Student: The target is a carboxymuconolactone decarboxylase family protein from Chengkuizengella sp. 2205SS18-9.

Target sequence: MLDLSTELSGVFNQFYEKTIEGESLSEKEKVVAILTAATILGDKDTLKNIVISAKQLGFTNEQLGQINGITIAIRGQHLKNQFHVKVENKQANSCCQ

Starting nanobody, numbered sequentially: QVQLVESGGGLVQAGGSLRLSCTASGRTSKIYAMAWFRQAPGKEREFLATVSRFGLQIYYMDSVKGRFTISRDKGKNTVYLQMDSLKPEDTAVYYCTAREAGGEEYQYWGQGTQVTVSS

Computed backbone of the complex, before any changes:
Amino acid sequence: MLDLSTELSGVFNQFYEKTIEGESLSEKEKVVAILTAATILGDKDTLKNIVISAKQLGFTNEQLGQINGITIAIRGQHLKNQFHVKVENKQANSCCQ
Amino acid sequence: QVQLVESGGGLVQAGGSLRLSCTASGRTSKIYAMAWFRQAPGKEREFLATVSRFGLQIYYMDSVKGRFTISRDKGKNTVYLQMDSLKPEDTAVYYCTAREAGGEEYQYWGQGTQVTVSS
Repeated sequence: MLDLSTELSGVFNQFYEKTIEGESLSEKEKVVAILTAATILGDKDTLKNIVISAKQLGFTNEQLGQINGITIAIRGQHLKNQFHVKVENKQANSCCQ
Repeated sequence: QVQLVESGGGLVQAGGSLRLSCTASGRTSKIYAMAWFRQAPGKEREFLATVSRFGLQIYYMDSVKGRFTISRDKGKNTVYLQMDSLKPEDTAVYYCTAREAGGEEYQYWGQGTQVTVSS
């Protein structure tokens, strides 16, 4: 509902566009960042459009797969760490329970 | 300086389709978004659709949403307008435009291409 405020919407749009146009990252680096963010957010429209732009910049399917795979691997590692359960083998052995 | 050249206009029957193209040349690295406008005789210029870099921002005017599709090929510095289900009221001069990031208005304009839809 930010669009109800013309001023705040305008400030956000300037931030958004200036960030995308920033020169500290190359065009390919920007694609990687946008693709990763869109994947995490589940933003299907941005994903569709950024894949098109990536191909136009010369990304291969293998490269796009690896970028996505890195995202999956990091999310998977986070999930694995959330369910870590400590098992007291020495205490279970001494109690036979 | 950015130069914009439209092509693909012409005469088409109602219900038909037409694809407009616009190629940018010059300092094209400064272009953040490209857009299509049109102007019918005796009317004000009308915004139709825009597409930004990486396709991150795509917007359509309600009157053309679902009938017109904007797309961009960055490798060719080209923007397209696919126009389907054309109506006689779509008759106008169509202008390709472009703007820089953070700008308030579209700074660069093509010469326009005529689209005429006969009934």

Tutor: All structures and effects here come from a prediction model, with no binding measured.

Student: What does G55H/G103L do?

Tutor: Predicted affinity increases. In CDR2, glycine 55 offers only a backbone hydrogen bond to target N49. Histidine keeps it, rests against N49 and I52, and hydrogen-bonds to target S53. Position 103 in CDR3 makes no lasting contact either way, so histidine is the likelier cause. This becomes the parent sequence.

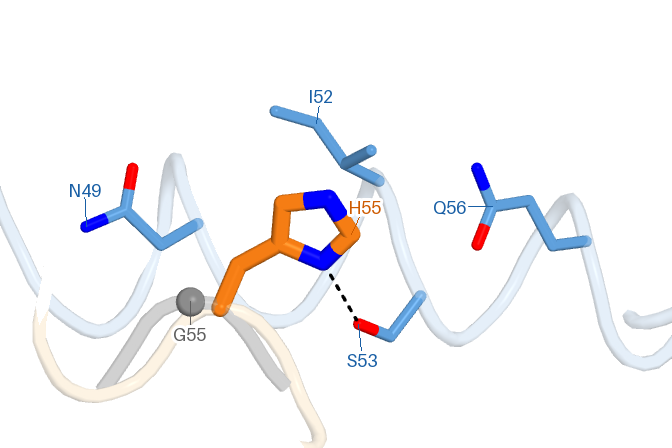
G55H near target N49, I52 and S53, with the old side chain gray, the new one orange and target residues blue. Throughout, dashed lines are the polar contacts of just the one model drawn; a bond that most other predictions lack is treated as absent in the text.

Student: How does Q57K fare?

Tutor: The modelled interaction is essentially unchanged. Binder Q57 leans on target Y16 and lysine does not, so that contact seems dispensable. The parent stays.

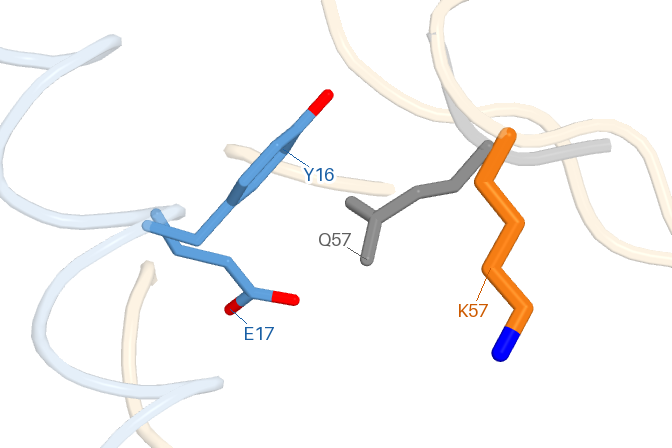
Q57K near target Y16 and E17.

Student: And H55G/Q57K?

Tutor: It is expected to hurt. Glycine gives up the packing on target N49 and I52 and the bond to S53, while K57 only grazes N13 and Y16. Since Q57K alone is neutral, the loss points to the histidine side chain.

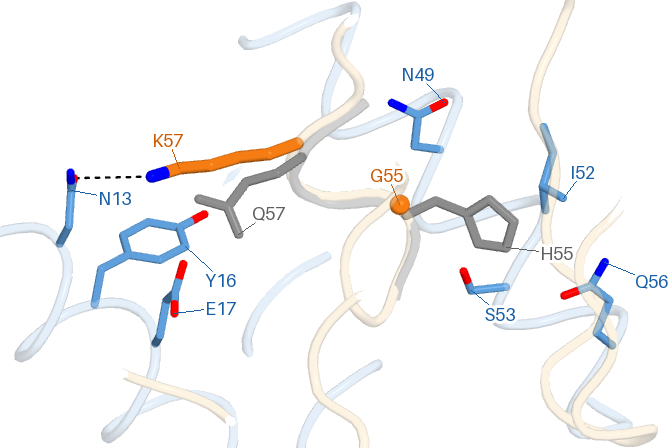
H55G/Q57K near target N13, Y16, N49, I52 and S53.

Student: What about L56K/A101V?

Tutor: The calculation strongly disfavors it and finds no reliable pose. In the parent, binder L56 sits against target Y16, I20 and I34, and A101 against E17 and E21. A charge in that hydrophobic patch could be costly, as could a branched side chain at 101, but the two cannot be separated.

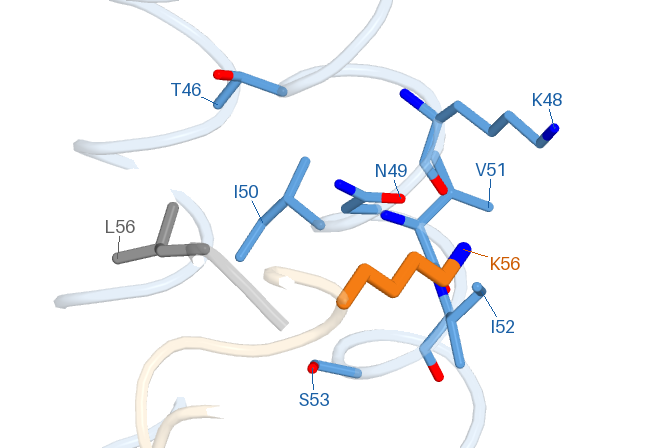
L56K, with the variant laid onto the parent's pose, near target N49, I50 and S53.

Student: What happens with R53Y/Q107P?

Tutor: The modelled interaction gets stronger. Binder R53 forms salt bridges with target E21 and E27 but lies near the positive target K30. Tyrosine lies against I20 and E21 and hydrogen-bonds to E27 and K30, plausibly serving both charges without repulsion. Binder Q57 also gains a bond to E17, while F54 leaves I20. Position 107 has no stable contact, though its share is unknown. Both mutations join the parent sequence.

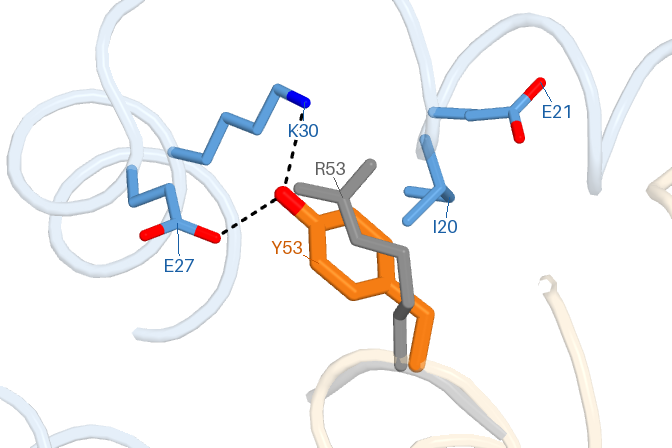
R53Y near target I20, E21, E27 and K30.

Student: How about Y32N/A101G?

Tutor: Predicted affinity decreases sharply. In CDR1, Y32 rests on target E17, whereas asparagine touches and hydrogen-bonds to E21. Glycine loses the alanine's packing on both glutamates, and binder Q57 lets go of E17. The new bond apparently cannot repay the lost cover around E17.

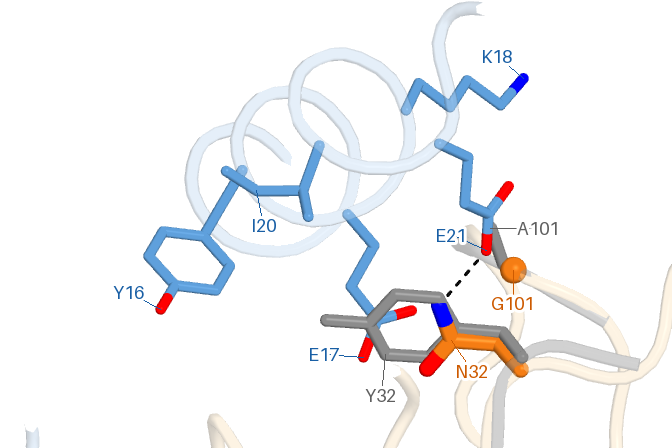
Y32N/A101G near target E17, K18 and E21.

Student: What comes of Y32L/H55Y?

Tutor: It is expected to hurt badly. The mutations replace the ring on target E17 and the histidine bonded to S53. With no trustworthy pose, contacts cannot tell us which matters more.

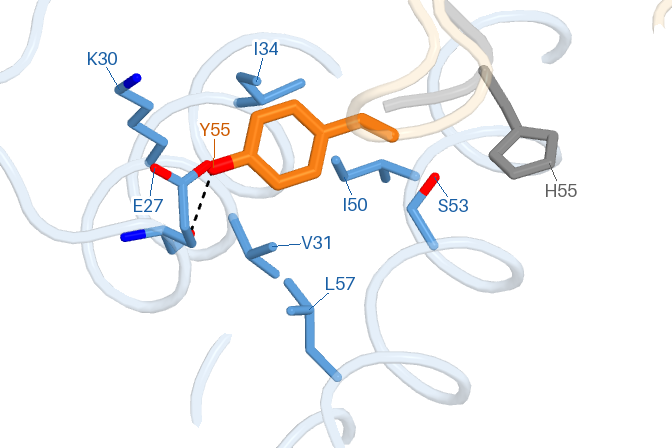
H55Y near target K30, I34, I50 and S53.

Student: And F54W?

Tutor: The modelled interaction gets much weaker, again without a dependable pose. Binder F54 nestles among target E27, K30, V31, I34, I50 and S53. Tryptophan is probably too large for this mostly hydrophobic pocket.

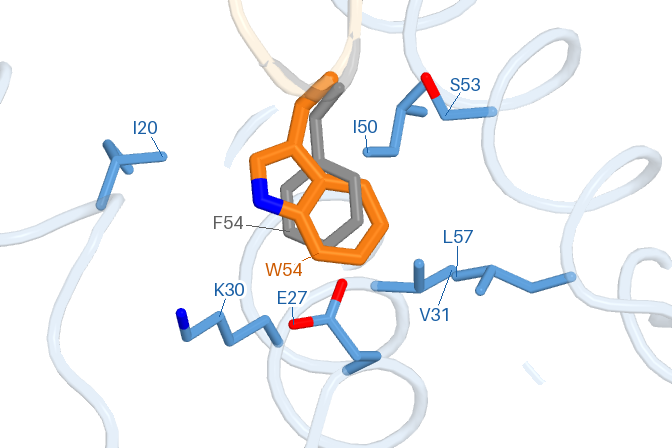
F54W near target E27, K30, V31, I50 and S53.

Student: What does H55G/Q57E do?

Tutor: The calculation disfavors it. The histidine's side-chain contacts disappear, and glutamate trades Q57's packing on target Y16 and bond to E17 for a like charge beside E17. Binder A101 gains contacts with K18 and E21, apparently too little to compensate.

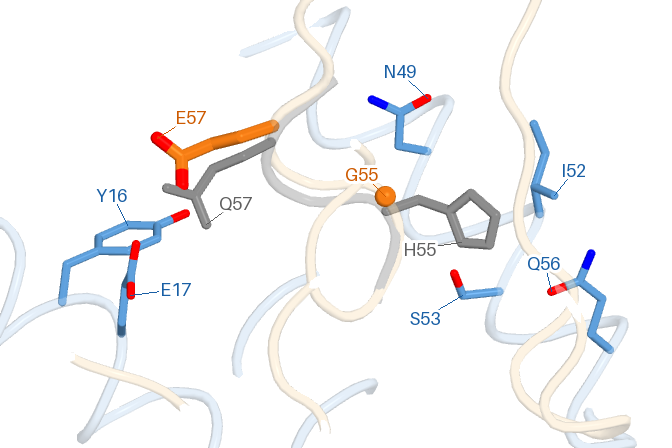
H55G/Q57E near target Y16, E17, N49, I52 and S53.

Student: How does K30D/H55N fare?

Tutor: Predicted affinity decreases. The binder's own residue 30 only brushes target E21, before and after. Asparagine at 55 keeps the hydrogen bonds to N49 and S53 but misses I52. That suggests the ring's packing matters, although the added negative charge near E21 may also count.

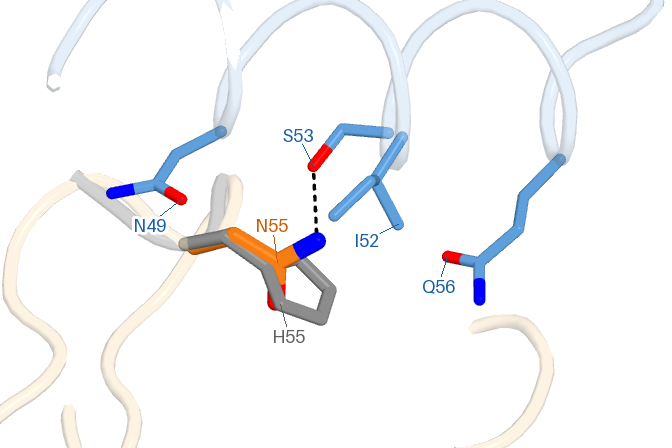
H55N near target N49, I52 and S53.

Student: What about F54Y/G102D?

Tutor: This design is strongly disfavored by the calculation. Tyrosine stays in the pocket and adds a hydrogen bond to target E27. Aspartate keeps glycine's backbone bond to E17, touches Q14 and forms a salt bridge with K18, but brings its charge close to E17. The pose shifts, and binder Q57 loses its E17 bond. Crowding at 54 or repulsion at 102 could outweigh the gains.

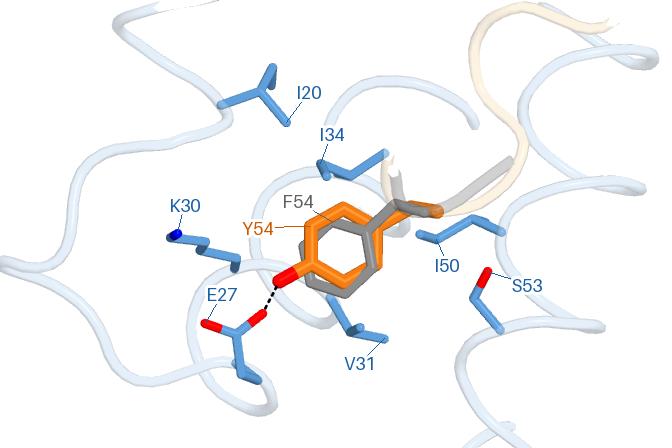
F54Y near target I20, E27, K30, V31, I34 and I50.

Student: And I58L/L103R?

Tutor: Predicted affinity holds about level. Old and new side chains alike only skim the target, 58 at N49 and 103 at E17. Binder Q57 slips off Y16 at no evident cost. The parent is retained.

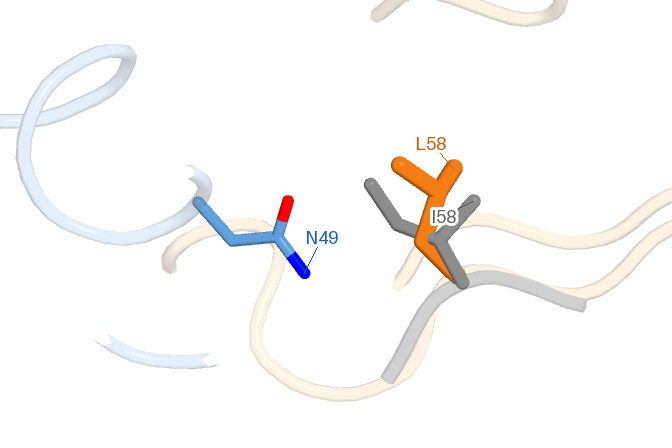
I58L near target N49.

Student: What happens with F54L?

Tutor: It is expected to help. Leucine keeps the packing on target K30 and S53 and the backbone bond to S53, but gives up E27, V31, I34 and I50. Meanwhile binder I58 settles against N49. The lost contacts do not explain a gain, though a smaller side chain may let CDR2 seat more comfortably. L54 enters the parent sequence.

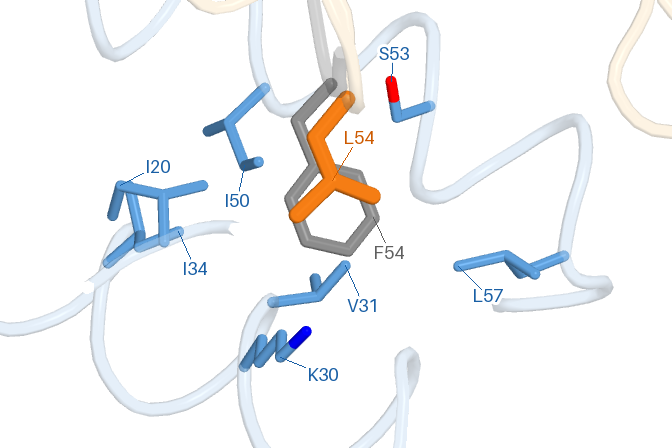
F54L near target K30, V31, I34, I50 and S53.

Student: How about Y32F/L54Q?

Tutor: The modelled interaction weakens greatly. F32 still rests on target E17 and adds E21. Glutamine at 54 bonds to E27 and touches I50 and S53, but leaves K30. Binder Y53, Q57 and I58 lose contacts with E21, E17 and N49, respectively. A polar amide may suit the pocket poorly, though the missing hydroxyl at 32 could contribute.

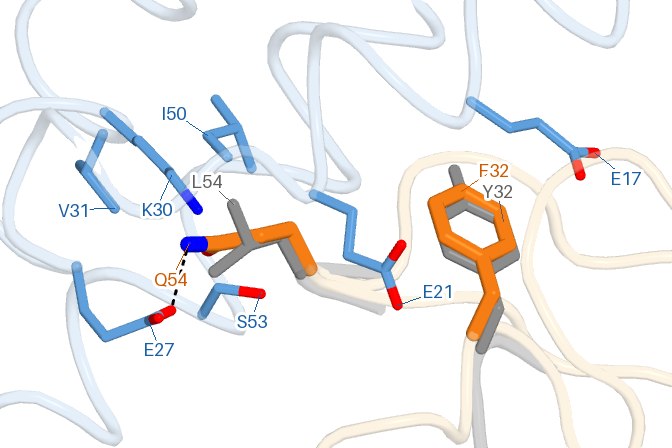
Y32F/L54Q near target E17, E21, E27, K30, I50 and S53.

Student: What comes of Y53F?

Tutor: It is expected to hurt. The ring still lies against target I20, E27 and K30, but the hydrogen bonds to the latter two vanish, as does the E21 contact. Binder Q57 loses its E17 bond, and framework K74 leaves target Q56 for a salt bridge with E27. As only the hydroxyl is removed, its bonds probably anchor this spot.

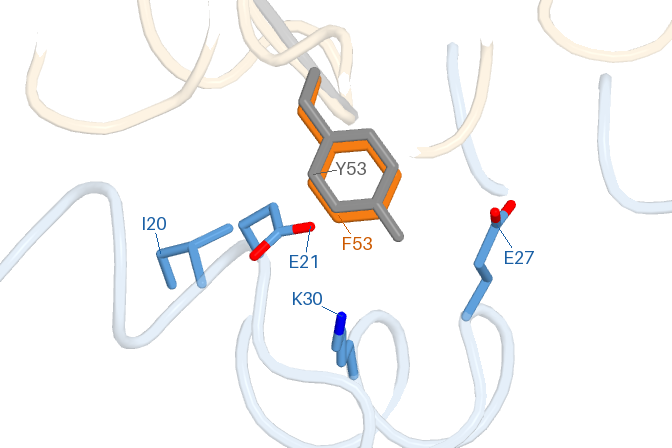
Y53F near target I20, E21, E27 and K30.

Student: And K30V/L103G?

Tutor: The calculation has no real preference, so the parent stands. Binder positions 30 and 103 remain on the fringe, by target E21 and E17, and Q57 again leaves Y16 harmlessly. This supports histidine as the useful half of G55H/G103L.

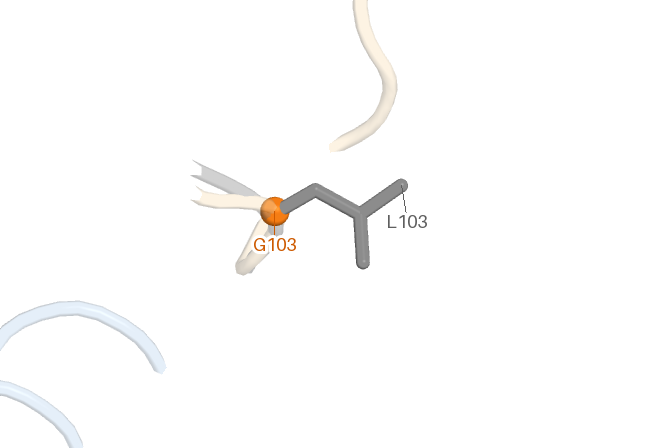
L103G, with no target residue close enough to be drawn.

Student: What does Y53R/E104D do?

Tutor: Predicted affinity decreases. Arginine loses the tyrosine's packing and hydrogen bonds and sits near the like-charged target K30, without regaining its earlier salt bridges. Binder Q57 and I58 lose their holds on E17 and N49. Position 104 merely loses a glancing contact with G10, so 53 is the likelier cause.

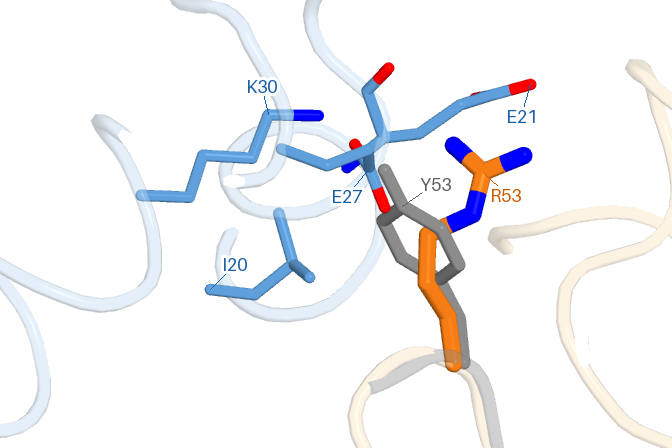
Y53R near target I20, E21, E27 and K30.

Student: Which design is best overall?

Tutor: The one carrying R53Y/F54L/G55H/G103L/Q107P. Its predicted affinity is far higher than at the start, with moderate confidence in the interface.

Final sequence: QVQLVESGGGLVQAGGSLRLSCTASGRTSKIYAMAWFRQAPGKEREFLATVSYLHLQIYYMDSVKGRFTISRDKGKNTVYLQMDSLKPEDTAVYYCTAREAGLEEYPYWGQGTQVTVSS

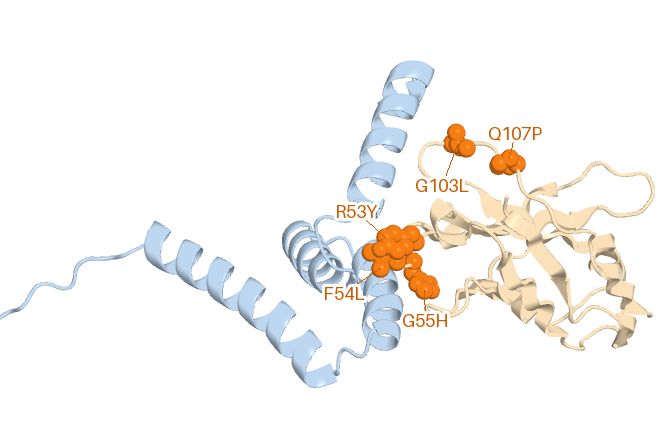
The final complex, with the target pale blue, the binder pale orange and side chains that differ from the start as orange spheres.

Student: So what does this target want from a binder?

Tutor: The predictions favor a CDR2 fitted closely to the target's helices. They prefer tyrosine at 53, its hydroxyl bonding to target E27 and K30, and a modest hydrophobic side chain at 54, leucine over phenylalanine. At 55 they prefer histidine, which both covers I52 and bonds to S53, and binder L56 stays against I20 and I34.

Around target E17, the best design keeps Y32, A101, G102 and the R99 salt bridge, while framework R72 and K74 meet target Q56. Binder positions 30, 58 and 103 tolerate some change, as does 57.

The calculations argue against extra bulk at 54 and against arginine or phenylalanine at 53. Less certainly, since those mutations come in pairs, they discourage polar groups at 54, charge at 56 and acidic residues beside target E17. A new hydrogen bond or salt bridge is not expected to help if the surrounding fit suffers.